This site on a gamma-glutamylcyclotransferase family protein from Spirochaetia posed a problem of mixed chemistry. A binder had to cover hydrophobic and aromatic side chains, mostly on loops, while accommodating several acids and an arginine around them.

Target sequence: MHTVFVYGTLKRGFRLHDHMEGARFLAEGVLHGHRMHKITWYPAICADPEYRVYGELFEVDDAILEVLDEVEDRGILYERHLKTVDVLSLNHSGSIEMSEGSGPISEQIQAFVYIYMHPLEDGLIASGRFEK

Starting nanobody sequence: QVQLVESGGGLVQAGGSLRLSCAASGFTISDLMMYWYRQAPGKEREWVAAINDDGSSTEYADSVKGRFTISRDNAKNTVYLQMNSLKPEDTAVYYCYVRDDGNYWGQGTQVTVSA

Predicted structure:
Amino acid sequence: MHTVFVYGTLKRGFRLHDHMEGARFLAEGVLHGHRMHKITWYPAICADPEYRVYGELFEVDDAILEVLDEVEDRGILYERHLKTVDVLSLNHSGSIEMSEGSGPISEQIQAFVYIYMHPLEDGLIASGRFEK
Amino acid sequence: QVQLVESGGGLVQAGGSLRLSCAASGFTISDLMMYWYRQAPGKEREWVAAINDDGSSTEYADSVKGRFTISRDNAKNTVYLQMNSLKPEDTAVYYCYVRDDGNYWGQGTQVTVSA
Repeated sequence: MHTVFVYGTLKRGFRLHDHMEGARFLAEGVLHGHRMHKITWYPAICADPEYRVYGELFEVDDAILEVLDEVEDRGILYERHLKTVDVLSLNHSGSIEMSEGSGPISEQIQAFVYIYMHPLEDGLIASGRFEK
Repeated sequence: QVQLVESGGGLVQAGGSLRLSCAASGFTISDLMMYWYRQAPGKEREWVAAINDDGSSTEYADSVKGRFTISRDNAKNTVYLQMNSLKPEDTAVYYCYVRDDGNYWGQGTQVTVSA
């Protein structure tokens, strides 16, 4: 079993999410030190200490991971890297106490992330959130 | 059926020029990012150039910057690669590539640069 962090069209309700069939949703998460850009209908990210990326964490087996490598054309468009992702806890409308002291719990998990292999200059999504 | 067909490859002497074409059929490229890759004998396929949907942004591998130019004609559903100042190390099969729900490759066109 593997943990993957998805930030674009593999997220729930997005264009390519069907490829996640059989994966278990774990949580929303934040990948620090990365900047997001819009390519066309899909996004990409690269390293940048000034930005962060929001996304979703899933548990996947080897079969699903192979499908994701094909969907993301690993070695052609994206590389797959193991990164530390901050886990976001669900919060509010009914207010859930997360820990003594304050807001979202910063549990961390190692997750695979697909990082774009080519230069990213245009189409900055400064918020780090890929939305419809 | 989605199809990409490259043409324009051939044998050329070092310092020469070639222009490759990639004609798309079965889909429209006008809202898609398009790419050129190449694969030399015994090597892995490598990225060469990319161009955004309207052609306003282009990117190149360091090894080809200043010598190669990617362009597109959306009315003809075609992408081009103008290759100038060719070197023997540019010898490869050149492939057109696009991502549109799936990932699609052309059959490739051979470019051979003799010393």

Residues are numbered sequentially along each chain, without an antibody numbering scheme. All structures and binding outcomes here were computed, and none was measured.

In the starting model, the nanobody's CDR3 met target R15 and the stretch from E70 to L77. CDR1 and the framework lay against target I39, I76, L77 and H118, while CDR2 reached P119 to D122. This design was the first running best.

## Design 1

With M33W+Y97M+D101W, the prediction showed far looser binding. In the starting binder, M33 in CDR1 had rested on target I39. In CDR3, Y97 had hydrogen-bonded to target D73 and D101 had paired with target R15. The variant had no reliable pose, and the three mutations could not be judged separately.

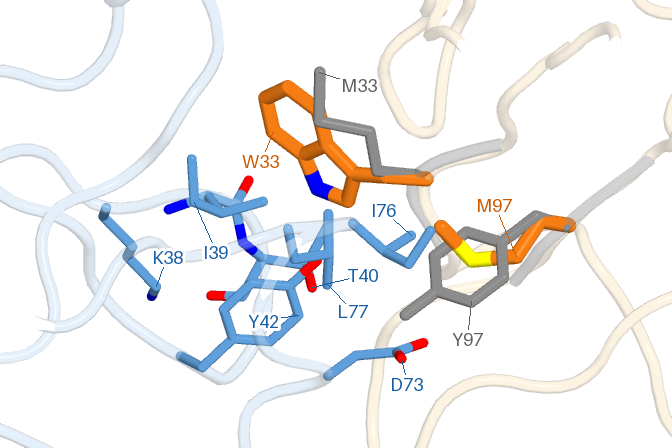
M33W and Y97M overlaid on the earlier pose near target I39, D73, I76 and L77, with old side chains gray, new ones orange and target residues blue. Here and below, any dashes link polar atoms that lie close in one sampled model; a bond that most other predictions lack is treated as absent in the text.

## Design 2

In predicted binding, D31G+S57P+Y97F was a large step backward from the running best. Binder D31 had only grazed target T40, but S57 in CDR2 and Y97 had hydrogen-bonded to target D122 and D73, respectively. Both hydroxyls were removed, and proline also constrains a loop. Any of these changes might have mattered, and no dependable pose emerged to distinguish them.

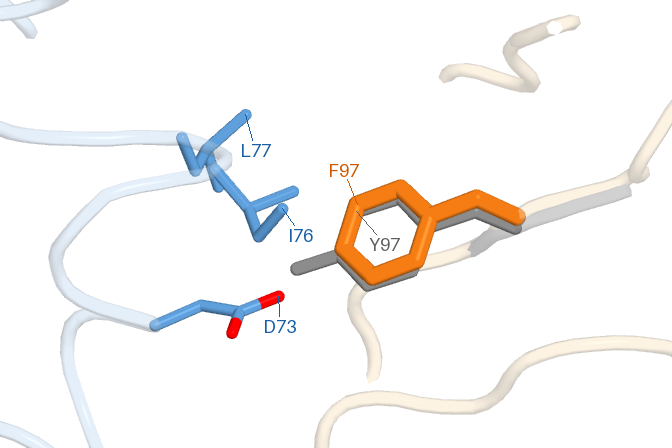
Y97F beside target D73, I76 and L77.

## Design 3

According to the prediction, D100E made the binder no better or worse at holding the target. The CDR3 aspartate had formed a salt bridge with target R15, whereas the longer glutamate only brushed R15 and W41. Keeping a negative charge nearby may have been enough. D100 stayed.

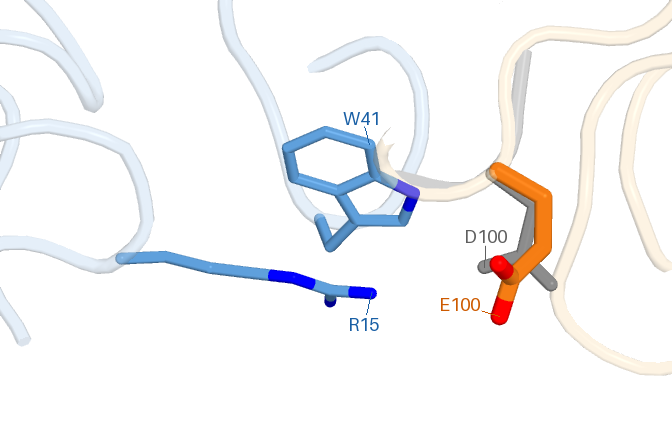
D100E near target R15 and W41.

## Design 4

D100G was tried, and modelled binding dropped. Glycine gave up the salt bridge to target R15 and kept only a faint contact with W41. Binder N103 gained a hydrogen bond to target D73, which did not make up the difference. Unlike glutamate, glycine removed the charge, a plausible cause of the loss.

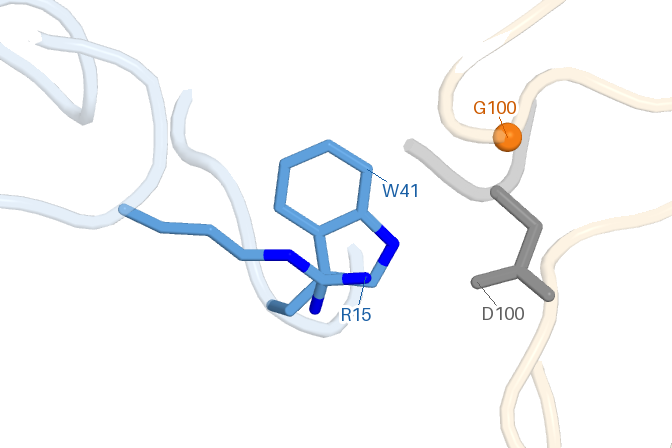
D100G near target R15 and W41.

## Design 5

Y97M on its own gave far looser predicted binding. The binder's tyrosine had done two jobs, hydrogen-bonding to target D73 and packing against D73, I76 and L77. Methionine offers neither a hydroxyl nor a flat ring, and the variant could not be placed with confidence. This mutation could have been enough to explain design 1.

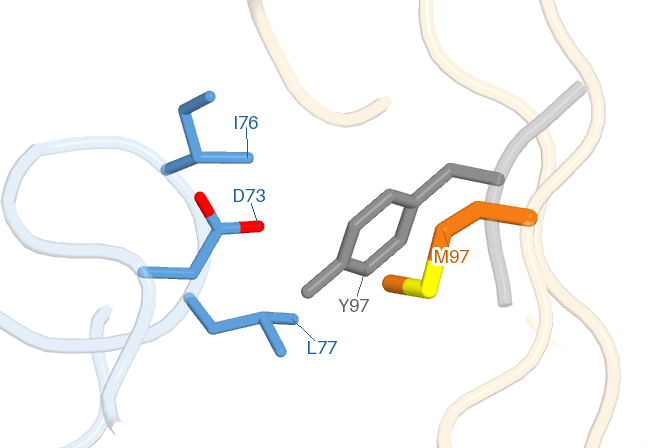
Y97M beside target D73, I76 and L77.

## Design 6

In terms of predicted binding, S57H+D101E+N103Y was an improvement over the running best. Binder H57 traded serine's hydrogen bond to target D122 for packing against E121 and D122. E101 kept the salt bridge to target R15 and also lay against that side chain. In CDR3, Y103 gave up asparagine's hydrogen bonds to the backbone of target E70 and V71, packing against E70 and D73.

The larger side chains may have covered the target better, though none could be credited individually. All three were carried forward.

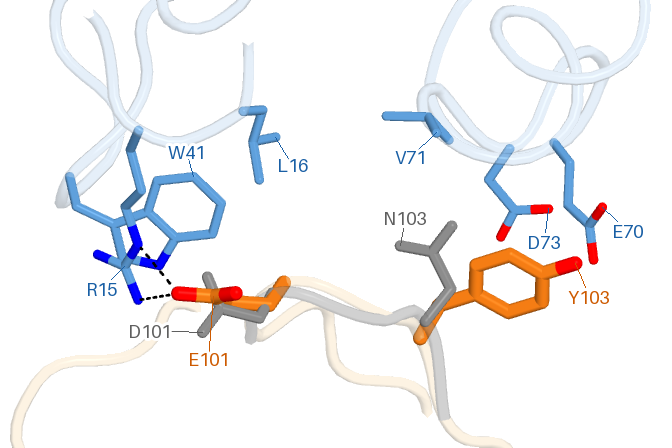
N103Y and D101E among target R15, E70, V71 and D73.

## Design 7

The prediction had D100K making the binder worse at holding the target. Lysine lost the salt bridge to target R15 and made only glancing contact with W41. It also put a positive charge near that arginine. Together with the glutamate and glycine results, this suggested that binder position 100 preferred an acid.

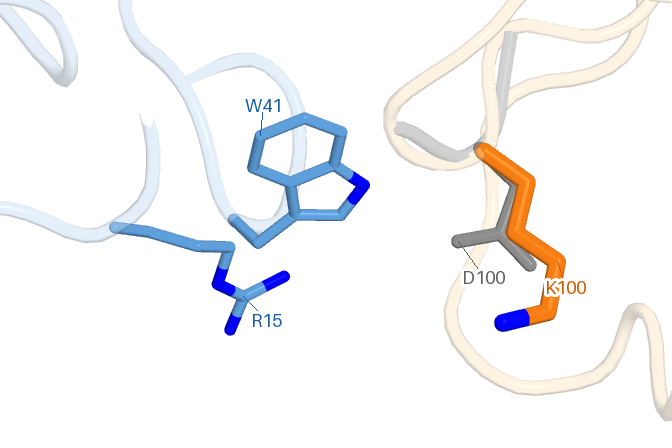
D100K near target R15 and W41.

## Design 8

E59Y was tried, and binding rose in the model. The CDR2 glutamate had packed against target P119 and E121, leaving two negative charges close together. Tyrosine kept the packing and added hydrogen bonds to the side chain and backbone of target D122. Relief of repulsion and the new bonds probably outweighed the packing lost elsewhere, by binder H57 on target E121 and binder E101 on target R15. Y59 joined the running best.

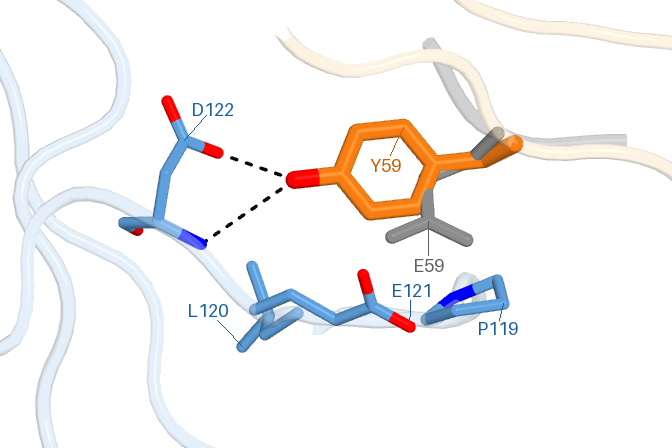
E59Y alongside target P119, L120, E121 and D122.

## Design 9

Introducing M33L+Y59K+R99F led to much looser predicted binding, with no trustworthy pose. The mutations altered the binder residue on target I39 and removed the tyrosine bonded to target D122. They also replaced R99 in CDR3, which had packed on target Y42 and L77, hydrogen-bonded to the V71 backbone and formed a salt bridge with E72. Phenylalanine cannot make those polar contacts, but its share of the loss was unknown.

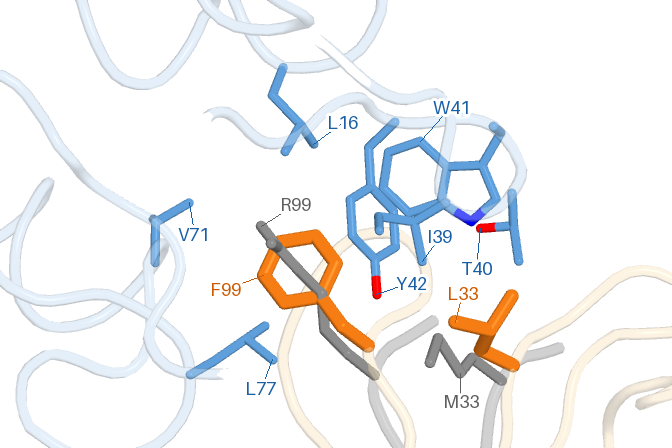
R99F and M33L near target I39, Y42, V71 and L77.

## Design 10

For computed binding, L32R+Y59H+R99M was a large step back from the running best. Binder L32 in CDR1 had hardly touched target T40, while Y59 and R99 had both combined packing with polar bonds. Histidine is shorter than tyrosine, and methionine cannot pair with target E72. Without a reliable pose, these remained only candidate explanations.

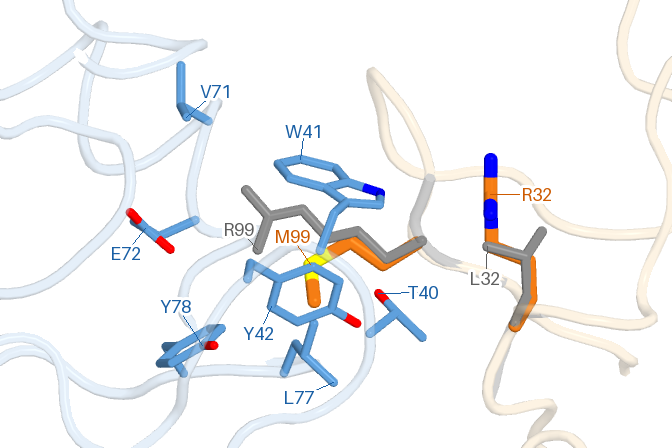
R99M and L32R overlaid on the earlier pose near target T40, Y42, V71 and E72.

## Design 11

According to the prediction, R99Y+D100Y+Y103E made the binder far worse at holding the target, and no convincing pose was found. CDR3 lost the arginine paired with target E72 and the acid at position 100, by then only lightly touching target W41. A glutamate also replaced the ring lying on target D73, possibly bringing like charges together. As in designs 9 and 10, the effect of replacing R99 was not isolated.

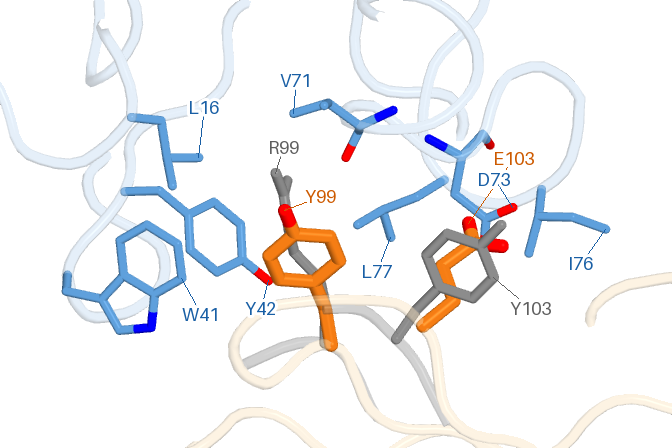
R99Y and Y103E overlaid on the earlier pose near target Y42, V71, D73 and L77.

## Design 12

H57R was tried, and predicted binding fell. Arginine packed against target D122 as histidine had, but formed no salt bridge, and binder Y59 lost its hydrogen bond to the D122 backbone. The longer side chain may have disturbed its CDR2 neighbour. H57 was kept.

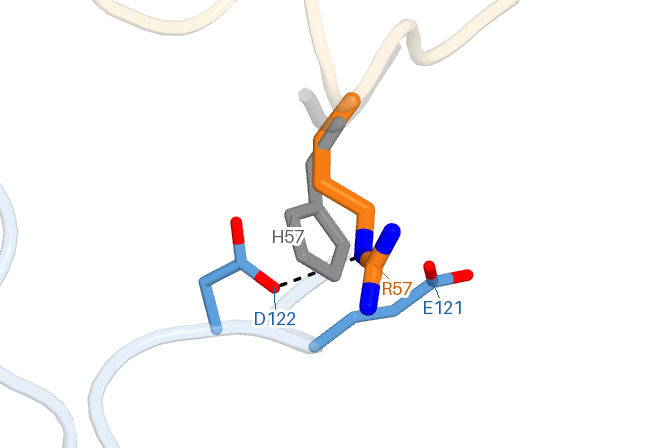
H57R beside target E121 and D122.

## Design 13

With M33R, the model showed tighter binding. Arginine preserved methionine's packing on target I39 and added a salt bridge to D122. Binder N52 also gained packing on D122, and Y59 gained a hydrogen bond to the backbone of target E121. A long aliphatic stem with a positive tip appeared to suit a spot between a hydrophobic residue and an acid. R33 was carried forward.

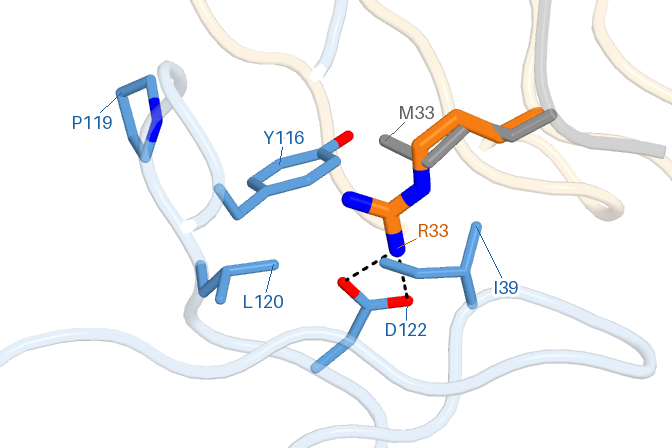
R33 in place of M33, among target I39, Y116 and D122.

## Design 14

In predicted binding, the reversion Y103N was neither a gain nor a loss relative to the running best. Both residues packed against target D73. Asparagine regained a hydrogen bond to the backbone of target E70, and binder L32 settled against target T40. The ring therefore seemed dispensable in this background, although Y103 stayed.

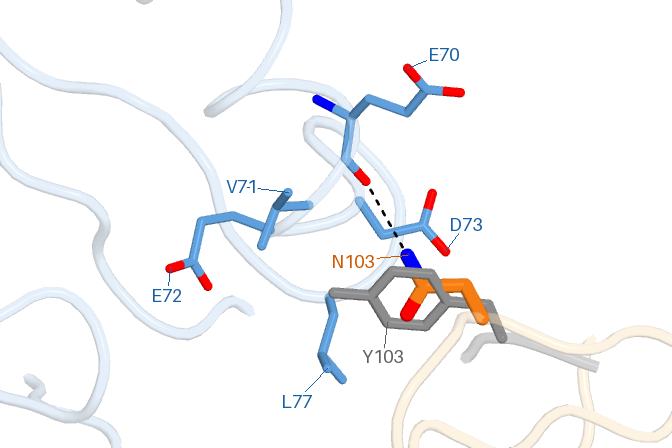
Y103N near target E70, V71 and D73.

## Design 15

The prediction left the binder no better or worse at holding the target after R33K. Lysine still packed on target I39, but made a hydrogen bond to Y116 in place of the salt bridge to D122. Binder Y59 lost its bond to the backbone of target E121. A long, positive side chain seemed to matter more than the exact partner. R33 was retained.

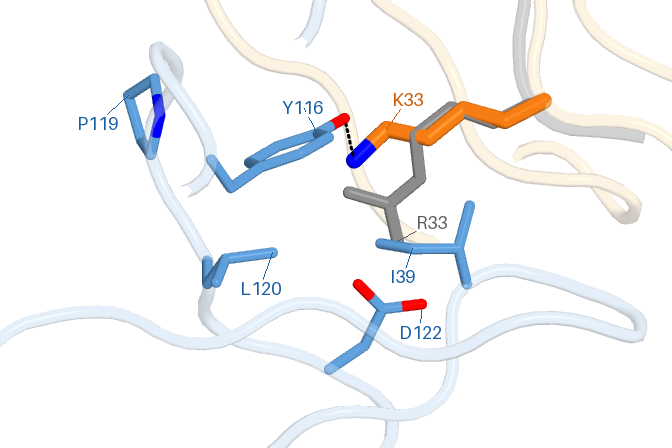
R33K among target I39, Y116 and D122.

## Design 16

N52F was tried, and modelled binding dropped sharply. This CDR2 asparagine had packed against target D122 and hydrogen-bonded to it. Phenylalanine cannot make that bond, and its bulk may have crowded a spot shared with binder R33, H57 and Y59. No reliable pose was available to separate the two explanations.

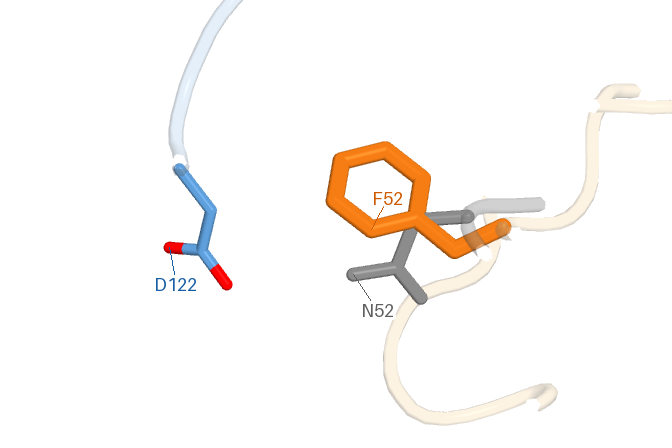
N52F beside target D122.

## Design 17

Introducing Y35H left predicted binding steady. The CDR1 tyrosine had packed on target L77 and H118 and hydrogen-bonded to Y116, whereas the smaller histidine only skimmed all three. The contacts did not explain why this cost so little. Y35 was kept.

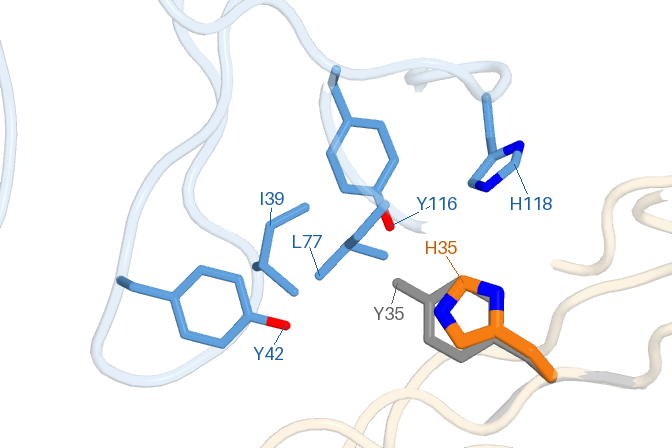
Y35H near target L77, Y116 and H118.

## The resulting design

The best overall was design 13, which carried M33R+S57H+E59Y+D101E+N103Y. It had a confidently modelled interface and was predicted to bind far better than the starting nanobody.

Final sequence: QVQLVESGGGLVQAGGSLRLSCAASGFTISDLRMYWYRQAPGKEREWVAAINDDGSHTYYADSVKGRFTISRDNAKNTVYLQMNSLKPEDTAVYYCYVRDEGYYWGQGTQVTVSA

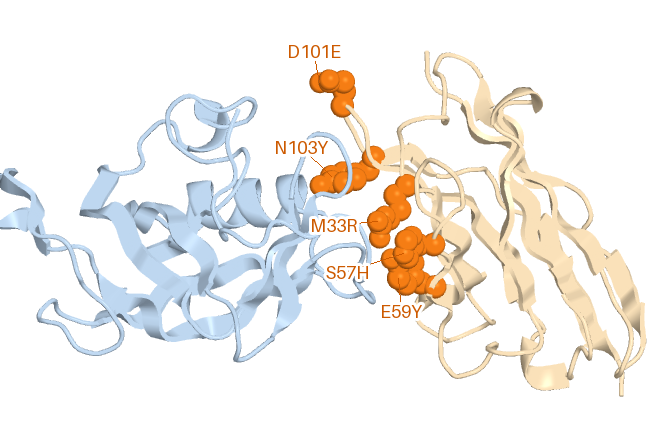
The final complex, with the target pale blue, the binder pale orange and the side chains that differ from the start as orange spheres.

## What the predictions favored

Around target E121 and D122, the predictions favored hydrogen-bond donors: a small polar residue at binder 52 and tyrosine rather than an acid at 59. Position 33 suited arginine or lysine, which could pack on target I39 while offering a positive tip. Extra positive charge did not help everywhere, since histidine did better than arginine at 57.

Across target D73, I76 and L77, tyrosine was favored at binder 97. R99 linked target Y42, L77, V71 and E72, and every design replacing it fared far worse, though always with other mutations present. Framework Y37, W47 and W105 covered target I76, H118 and P119 but were never varied. Near target R15, an acid was preferred at binder 100, and an acid at 101 supplied the final salt bridge.

Binder position 35 tolerated histidine, and 103 tolerated asparagine. The clearest changes to avoid were methionine at 97 and phenylalanine at 52, followed by glycine or lysine at 100 and arginine at 57.